# Editing an antibody against a DUF503 protein

The starting design is an antibody Fv, modelled against a DUF503 domain-containing protein from Oceanithermus. Residues are numbered sequentially along each chain, without an antibody numbering scheme.

Target: MKTYVGVFTARLETPWVTSLKEKRAVIRPVMERIKARFPVSAARVAGLDEHGWEQVGFSVVGGDAEWVDGVLDAVERFLYAAGEYRVVVLAREVLVFDGTMTPGAER

Starting design: VH: EVKLLESGPGLVQPSQTLSLTCTVSGFSLNHRGVSWVRQPPGKGLEWIAAIYPFDYKEYNSALKSRLSINRDTSKSQVFLKMNSLQTEDTAIYFCTRFQSTNPFDYWGPGTMVTVSS VL: DIQMTQSPPSLSASLGDKVTITCQASQDIGKKLAWYQQKPGKAPRQLIRYSGKLSLGTPSRFSGSGSGRDFSFSISNVASEDIASYYCLQLQQRFTFGAGTKLEIK

Predicted starting complex, target first:
Amino acid sequence: MKTYVGVFTARLETPWVTSLKEKRAVIRPVMERIKARFPVSAARVAGLDEHGWEQVGFSVVGGDAEWVDGVLDAVERFLYAAGEYRVVVLAREVLVFDGTMTPGAER
Amino acid sequence: EVKLLESGPGLVQPSQTLSLTCTVSGFSLNHRGVSWVRQPPGKGLEWIAAIYPFDYKEYNSALKSRLSINRDTSKSQVFLKMNSLQTEDTAIYFCTRFQSTNPFDYWGPGTMVTVSS
Amino acid sequence: DIQMTQSPPSLSASLGDKVTITCQASQDIGKKLAWYQQKPGKAPRQLIRYSGKLSLGTPSRFSGSGSGRDFSFSISNVASEDIASYYCLQLQQRFTFGAGTKLEIK
């Protein structure tokens, strides 16, 4: 039995934006639409005080690696289309937990 | 083994609606997206539309007003409809699988659609 | 929408030549570019993804490079089986194919 965790992180670049308020108006609605459509946790992770960029992250848990990867594919396609920014993918991974680790003992 | 197979009417008349079906096997539509790509005789490739898990859809901007893409995941089928056909819509229509790590990795053989009186 | 300008539209090569095809994007697409080969009467086949990563089964004499807006694709030691049309594809925003390049062997 295996549990899979998919993680997708990207930098959203808004070099034409000159204020934090303007950046948030571009990015926040996109993050809310992603959370509403796809079964992912979503967060703004870095660059929160920068007006020209922001790092965002998404995660999903599932029992099927192909399904987990497919959810992230759909999120990525949506992200490229959803707003006025350039997307730079920083990481995309599907991680496995197979239950073979001793709980807590090795931390 | 991943396979995609297009089916369609062959010959259609101007102003009618094109209906195409892509039947897939070897993967689930709940896991991967599918795109339609067309090629007029002697010309290049043109992307038309895509459908992804959770019914997220993308359309070629120039064609969007005439297009509808849908799927039936239980039958492993993706459907393309194109309204108001004209002779310039004559093309081979392909379906192809999408995944971000290997975009358009498998293709169907294509189906010819001729729009003529 | 992102436009792709592919050059040249056609070229002739002798066996063993090196040939180069280019694509230019209308805006920065990072490395979100792939290359496809299409032989007459066949569906396209992916050769290269992420601008320069060879797809499974692609001979090493094919190569690609580039980032941002300018991309190139090369075939070294051109062989008769390379007679085909070649297309770039951007996948940063939706999908746009280049107009294609027809390779002939003289």
């Amino acid at each position: 039995m295996k549990t899979y965790v998919g993680v997708f992180t990207a930098r959203l670049e808004t070099p034409w934006v000159t204020s934090l308020k303007e950046k948030r108006a571009v990015i926040r609605p996109v993050m809310e639409r992603i959370k509403a459509r796809f079964p992912v946790s979503a967060a703004r992770v870095a660059g929160l005080d920068e007006h020209g960029w922001e790092q965002v992250g998404f995660s999903v848990v599932g029992g099927d690696a192909e399904w987990v990867d497919g959810v992230l594919d759909a999120v990525e396609r949506f992200l490229y289309a959803a707003g006025e920014y350039r997307v730079v993918v920083l990481a995309r991974e599907v991680l496995v937990f197979d239950g073979t680790m001793t709980p807590g003992a090795e931390r | 083994e991943v396979k995609l197979l297009e089916s369609g009417p062959g010959l259609v008349q101007p102003s009618q609606t094109l209906s195409l079906t892509c039947t897939v096997s070897g993967f689930s539509l709940n896991h991967r997206g599918v795109s339609w790509v067309r090629q007029p005789p002697g010309k290049g490739l043109e992307w038309i539309a895509a459908i992804y898990p959770f019914d997220y859809k993308e359309y070629n901007s120039a064609l969007k007003s005439r297009l509808s893409i849908n799927r039936d995941t239980s039958k492993s089928q993706v459907f393309l409809k194109m309204n108001s056909l004209q002779t310039e819509d004559t093309a081979i229509y392909f379906c192809t699988r999408f995944q971000s790590t290997n975009p358009f990795d498998y293709w169907g053989p294509g189906t010819m659609v001729t729009v003529s009186s | 929408d992102i436009q792709m300008t592919q050059s040249p539209p056609s070229l002739s090569a002798s066996l063993g030549d090196k040939v180069t095809i280019t694509c230019q994007a209308s805006q920065d697409i990072g490395k979100k570019l792939a290359w496809y080969q299409q032989k007459p009467g066949k569906a396209p086949r992916q050769l290269i993804r992420y601008s320069g990563k060879l797809s499974l089964g692609t001979p090493s004499r094919f190569s690609g490079s580039g980032s941002g807006r300018d991309f190139s694709f090369s075939i070294s030691n051109v062989a008769s089986e390379d007679i085909a049309s070649y297309y770039c594809l951007q996948l940063q925003q939706r999908f746009t194919f280049g107009a294609g390049t027809k390779l002939e062997i003289k």

The antibody sits along a target helix running from Glu66 to Ala81. Heavy-chain Arg32 pairs with the target's Glu66, Asp69 and Asp73, while heavy-chain Phe54 lies against the target's Phe38, Pro39, Trp67 and Val71. Both chains gather around the target's Arg77, and the light chain extends to its Tyr80 and Arg86.

Every structure and every effect on binding here comes from computation, not measurement. Each mutant is made from, and compared with, the best design so far, called the template.

## Light-chain aspartate 28 to phenylalanine

How does this edit alter predicted recognition of the target? It is about unchanged, so the template stays. In CDR-L1, Asp28 forms a salt bridge with the target's Arg86, whereas phenylalanine finds no steady contact. That charge pair seems dispensable.

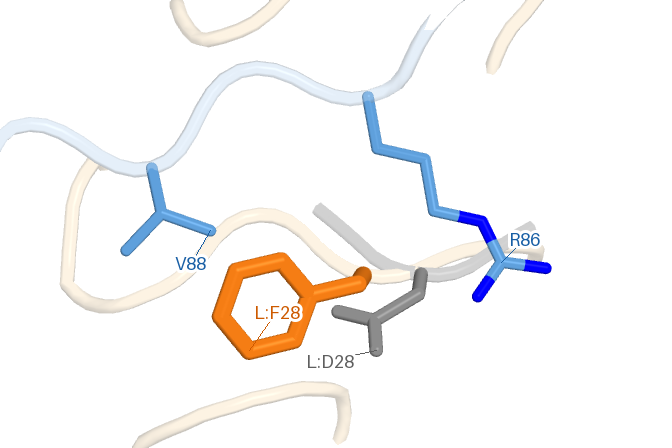
Light-chain aspartate 28 to phenylalanine near the target's Arg86 and Val88, with the old side chain gray, the new one orange and the target's residues blue. Each close-up shows one of several predicted models, with close polar atoms joined by dashes; only those that persist from model to model count as bonds in the text.

## Heavy-chain histidine 31 to asparagine, light-chain glutamine 93 to proline

If these were the only differences from the template, would predicted binding remain the same? No, it would increase, and both edits are carried forward. In CDR-H1, asparagine rests on the target's Glu66 and Trp67 as histidine does. In CDR-L3, glutamine only grazes the target's Arg77 and Tyr80, while proline settles against both and Ala81. Light-chain Asp28 loses some contact, and light-chain Arg94 a backbone hydrogen bond. Proline may steady its loop, but the pairing leaves the credit unassigned.

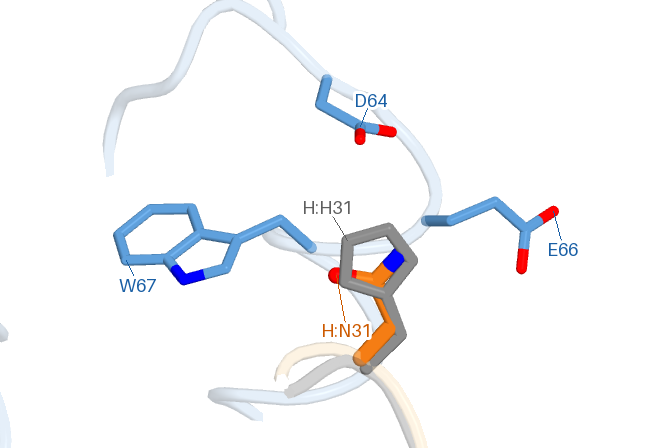
Heavy-chain histidine 31 to asparagine beside the target's Asp64, Glu66 and Trp67.

## Heavy-chain tyrosine 52 to phenylalanine and glutamine 99 to asparagine

Predicted gain, loss or no change? Essentially no change, and neither edit is kept. The CDR-H2 ring still lies against the target's Arg77, though without the hydrogen bond, which suggests the hydroxyl adds little. In CDR-H3, either amide merely brushes the target's Asp73.

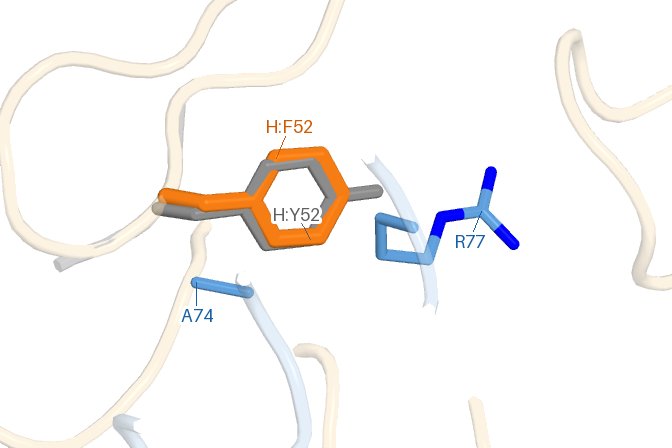
Heavy-chain tyrosine 52 to phenylalanine near the target's Ala74 and Arg77.

## Heavy-chain phenylalanine 54 to asparagine and serine 100 to isoleucine

What happens to predicted recognition with this pair? It worsens sharply, and the mutant cannot be placed reliably on the target. In the template, Phe54 of CDR-H2 covers a hydrophobic patch, and Ser100 of CDR-H3 hydrogen-bonds to the target's Asp73 and Arg92. One edit puts a polar group on an oily surface and the other does the reverse, so either could be responsible.

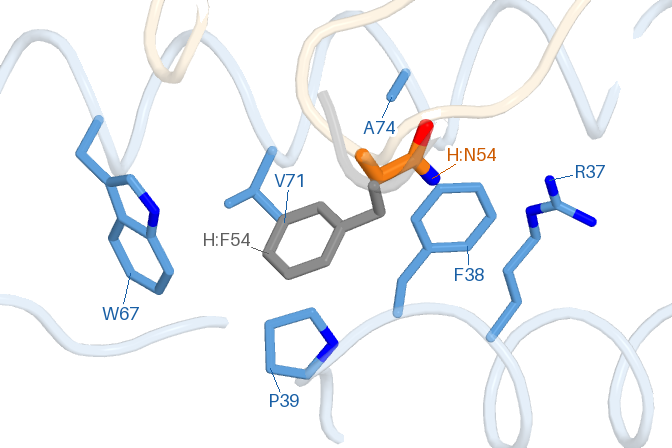
Heavy-chain phenylalanine 54 to asparagine, laid onto the template's pose near the target's Phe38, Pro39, Trp67 and Val71.

## Light-chain glutamine 92 to alanine

With only this difference, would predicted binding stay the same? No, it would increase, making this mutant the template. Alanine keeps glutamine's contact with the target's Tyr80 and adds a backbone hydrogen bond to Arg77. Light-chain Arg94 regains its own backbone bond to that arginine, although light-chain Pro93 loses contacts and heavy-chain Tyr52 its hydrogen bond. The smaller side chain probably lets the CDR-L3 backbone fit better around the target's Arg77.

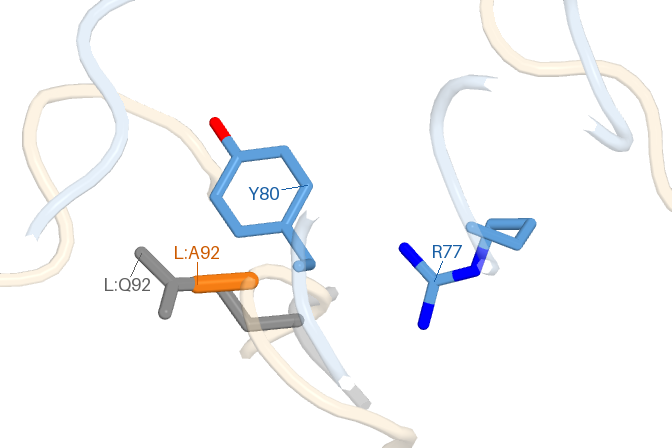
Light-chain glutamine 92 to alanine beside the target's Arg77 and Tyr80.

## Heavy-chain phenylalanine 54 to valine, light-chain arginine 94 to glycine

Does the prediction show a gain, a loss or no change? A large loss. Valine touches only the target's Phe38, giving up Pro39, Trp67, Val71 and a backbone hydrogen bond to Arg37, and CDR-H1 contacts shift. Glycine preserves the backbone bond from position 94 to the target's Arg77. The contacts implicate valine, though glycine may also loosen CDR-L3.

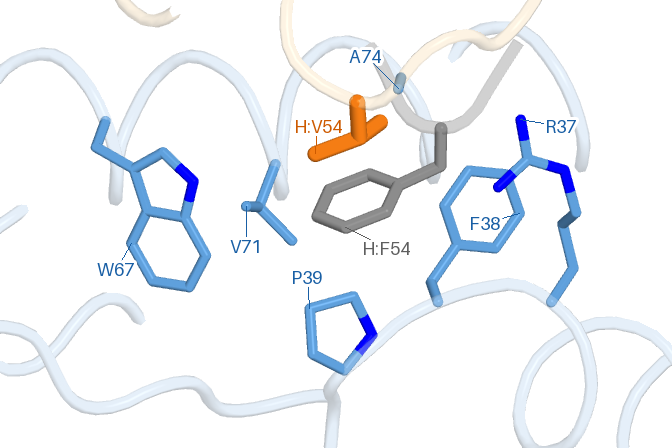
Heavy-chain phenylalanine 54 to valine among the target's Arg37, Phe38, Pro39, Trp67 and Val71.

## Heavy-chain phenylalanine 54 to leucine, light-chain aspartate 28 to tyrosine

How do these edits alter predicted recognition? It improves, and both enter the template. Leucine gives up the target's Phe38 and Trp67 but holds Pro39, Val71 and the backbone bond to Arg37. Next door, heavy-chain Pro53 now meets the target's Gly70, while heavy-chain Tyr56 leaves the target's Arg37. Light-chain Asp28 has no steady partner by this stage, and tyrosine leans on the target's Arg86, as rings often do with arginine. Either edit could supply the gain.

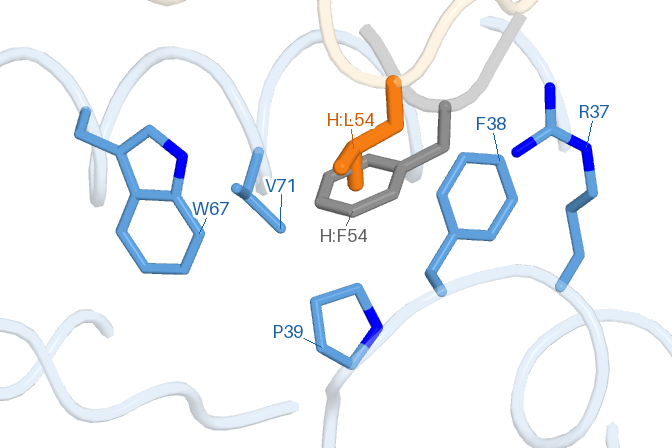
Heavy-chain phenylalanine 54 to leucine near the target's Arg37, Pro39 and Val71.

## Heavy-chain glutamate 58 to glutamine, light-chain tyrosine 28 to phenylalanine

Would predicted binding hold steady with just these differences? No, it would decrease. In CDR-H2, Glu58 forms a salt bridge with the target's Arg77, while neutral glutamine hardly reaches Arg77 or Ala81. Phenylalanine retains tyrosine's contact with the target's Arg86. The missing charge is the likelier cause, though it is not tested alone.

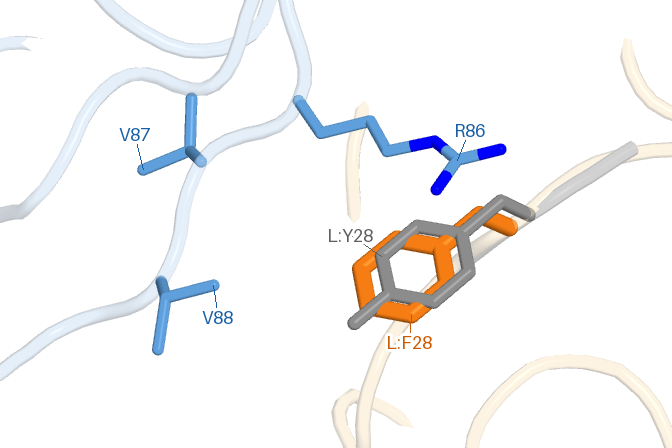
Light-chain tyrosine 28 to phenylalanine beside the target's Arg86, Val87 and Val88.

## Heavy-chain serine 100 to aspartate

Gain, loss or no change in predicted binding? A large loss, with no trustworthy placement on the target. Serine hydrogen-bonds to the target's Asp73 and Arg92. Aspartate might suit the arginine, but it brings negative charge close to the target's Asp73 and Glu76. Repulsion or extra bulk could explain the result.

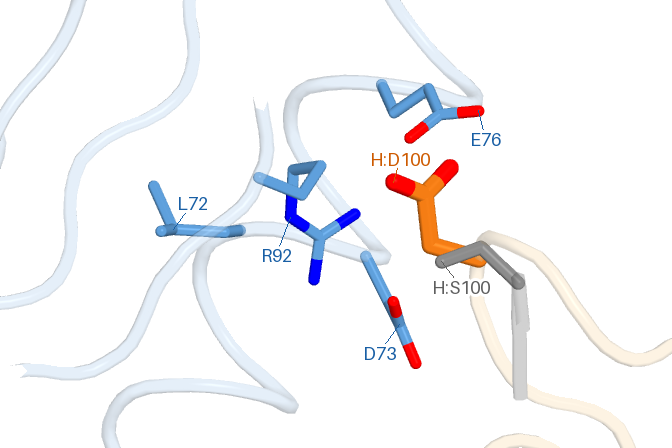
Heavy-chain serine 100 to aspartate, laid onto the template's pose near the target's Asp73, Glu76 and Arg92.

## Heavy-chain arginine 32 to lysine and glutamine 99 to arginine

What do these edits do to predicted recognition? They leave it much the same, and the template stands. Of arginine's salt bridges to the target's Glu66, Asp69 and Asp73, lysine keeps only the one to Glu66. Arg99, like glutamine, just skims the target's Asp73. The full network appears unnecessary, although the added positive charge might compensate.

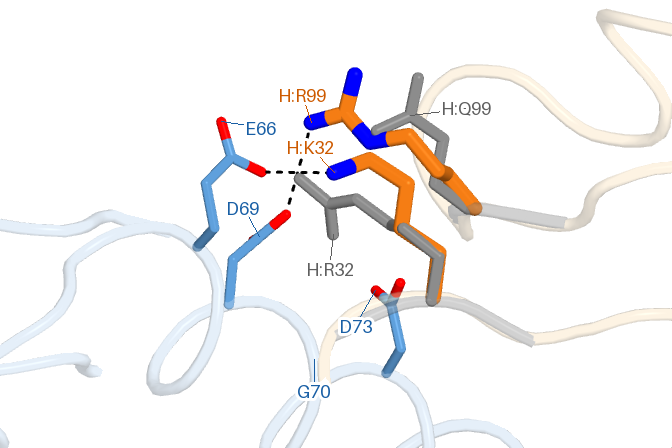
Heavy-chain arginine 32 to lysine and glutamine 99 to arginine near the target's Glu66, Asp69 and Asp73.

## Heavy-chain asparagine 31 to proline and phenylalanine 98 to leucine

If only these residues differed, would predicted binding remain the same? No, it would fall. Proline keeps the target's Glu66 but loses Trp67. In CDR-H3, Phe98 lies against the target's Arg77, while leucine has no lasting contact. New hydrogen bonds form elsewhere, but salt bridges to the target's Glu66 and Glu76 disappear, along with light-chain Ala92's backbone bond. Both the lost ring and a constrained CDR-H1 are plausible causes.

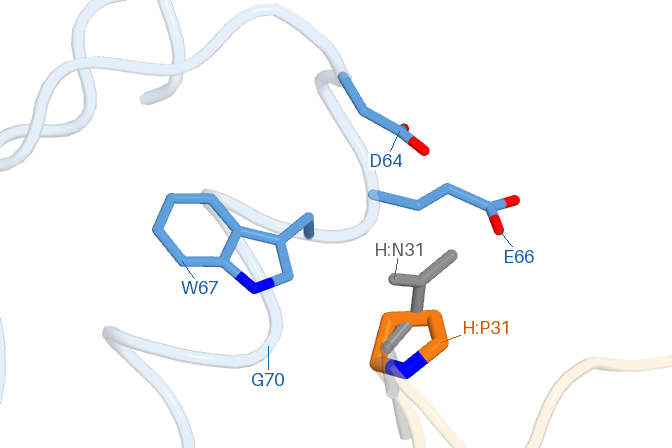
Heavy-chain asparagine 31 to proline near the target's Glu66 and Trp67.

## Heavy-chain asparagine 31 to isoleucine and glutamine 99 to histidine

Is the predicted result a gain, a loss or no change? No real change, so neither is adopted. Isoleucine keeps the target's Glu66 but loses Trp67. Histidine engages the target's Asp73 more closely than glutamine and hydrogen-bonds to Asp69 and Arg92. Meanwhile heavy-chain Arg32 parts from the target's Glu66 and Asp73, and heavy-chain Ser100 from its Arg92. The new contacts seem to replace old ones.

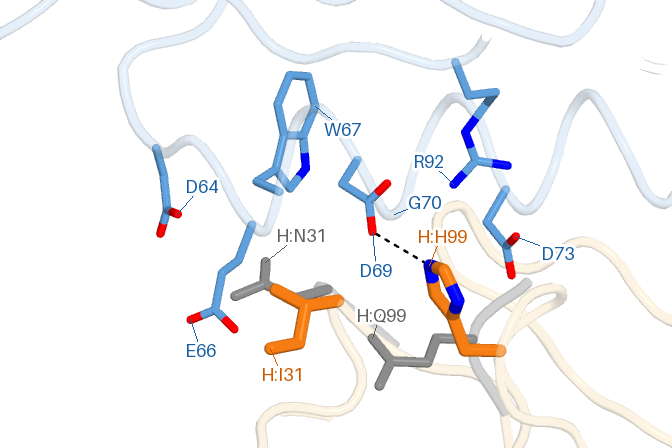
Heavy-chain asparagine 31 to isoleucine and glutamine 99 to histidine near the target's Glu66, Trp67, Asp69, Asp73 and Arg92.

## Heavy-chain leucine 54 to isoleucine

How does this isomer alter predicted recognition? It becomes far worse, and no dependable pose emerges. Leucine contacts the target's Pro39 and Val71 while its backbone bonds to Arg37. Isoleucine is similarly hydrophobic but, like valine, branches right beside the backbone. That shape may crowd the site or distort the loop, whereas leucine and phenylalanine branch farther out.

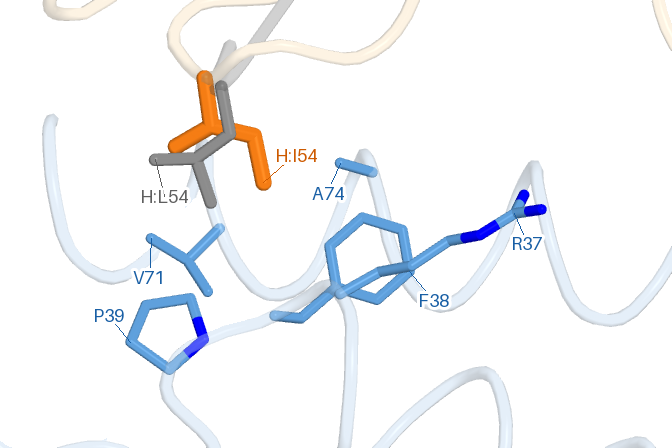
Heavy-chain leucine 54 to isoleucine near the target's Arg37, Phe38, Pro39 and Val71.

## Heavy-chain asparagine 31 to histidine

With this reversal alone, would predicted binding remain the same? Yes, roughly, and asparagine stays. Histidine keeps the contacts with the target's Glu66 and Trp67 and adds a hydrogen bond to Asp64, without evident benefit. This hints that light-chain Pro93 drove the earlier paired gain, although the template has since changed.

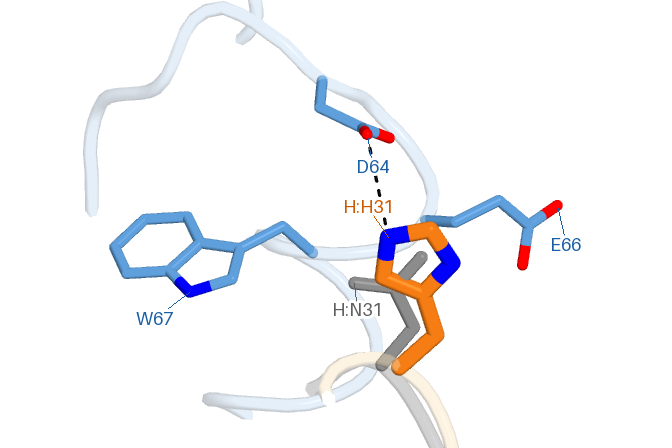
Heavy-chain asparagine 31 to histidine beside the target's Asp64, Glu66 and Trp67.

## Heavy-chain tyrosine 56 to aspartate, light-chain phenylalanine 95 to threonine

Predicted gain, loss or no change here? A severe loss, leaving the mutant's position uncertain. In the template, Tyr56 of CDR-H2 lies against the target's Phe38, Arg77 and Phe78, and Phe95 of CDR-L3 also flanks that arginine. Small polar residues probably cannot replace these broad surfaces, but the two effects cannot be separated.

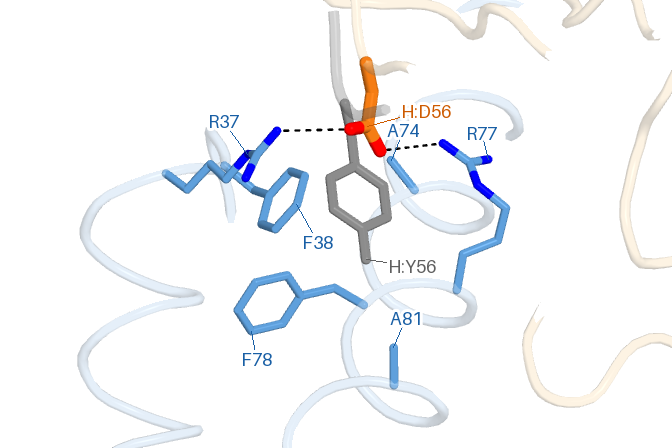
Heavy-chain tyrosine 56 to aspartate near the target's Phe38, Arg77 and Phe78.

## Heavy-chain tyrosine 52 to phenylalanine and phenylalanine 98 to tyrosine

How does moving a hydroxyl between these rings alter predicted recognition? It is about unchanged, and the template is retained. Both rings still meet the target's Arg77, and Tyr98 also reaches its Asp73. Either aromatic residue seems acceptable at these positions.

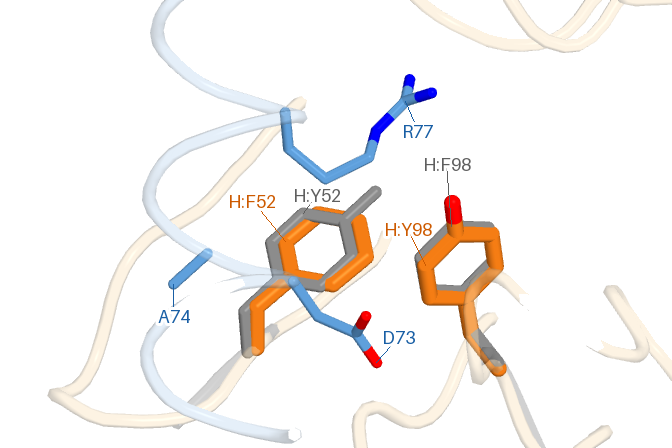
Heavy-chain tyrosine 52 to phenylalanine and phenylalanine 98 to tyrosine near the target's Asp73, Ala74 and Arg77.

## The final design and what the target wants

The best design carries heavy-chain Asn31 and Leu54 with light-chain Tyr28, Ala92 and Pro93. Its interface is confidently modelled, and its predicted binding is far better than at the start.

Final design: VH: EVKLLESGPGLVQPSQTLSLTCTVSGFSLNNRGVSWVRQPPGKGLEWIAAIYPLDYKEYNSALKSRLSINRDTSKSQVFLKMNSLQTEDTAIYFCTRFQSTNPFDYWGPGTMVTVSS VL: DIQMTQSPPSLSASLGDKVTITCQASQYIGKKLAWYQQKPGKAPRQLIRYSGKLSLGTPSRFSGSGSGRDFSFSISNVASEDIASYYCLQLAPRFTFGAGTKLEIK

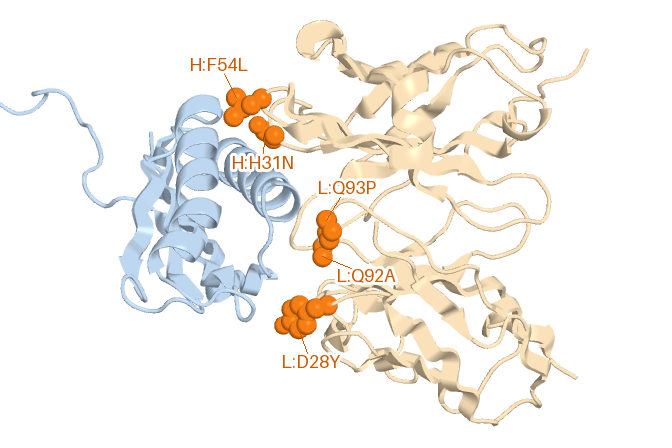
The final complex, with the target pale blue, the binder pale orange and side chains that differ from the start as orange spheres.

The predictions favor enclosing the target's Arg77 with aromatic rings at heavy-chain 52, 56 and 98 and light-chain 95, plus a negative charge at heavy-chain 58, though these are tested only in paired edits. Small alanine at light-chain 92 appears to help the CDR-L3 backbone reach the same arginine.

At heavy-chain 54, they favor leucine or phenylalanine against the target's Pro39 and Val71, and at heavy-chain 100, a small, neutral serine between the target's Asp73 and Arg92. Heavy-chain 31 and 99 and light-chain 28 look more forgiving, and heavy-chain 32 appears to accept either arginine or lysine.

The clearest things to avoid, by these predictions, are isoleucine at heavy-chain 54 and aspartate at heavy-chain 100. Paired edits also caution against valine or asparagine at heavy-chain 54, and against stripping the rings or the countercharge from around the target's Arg77.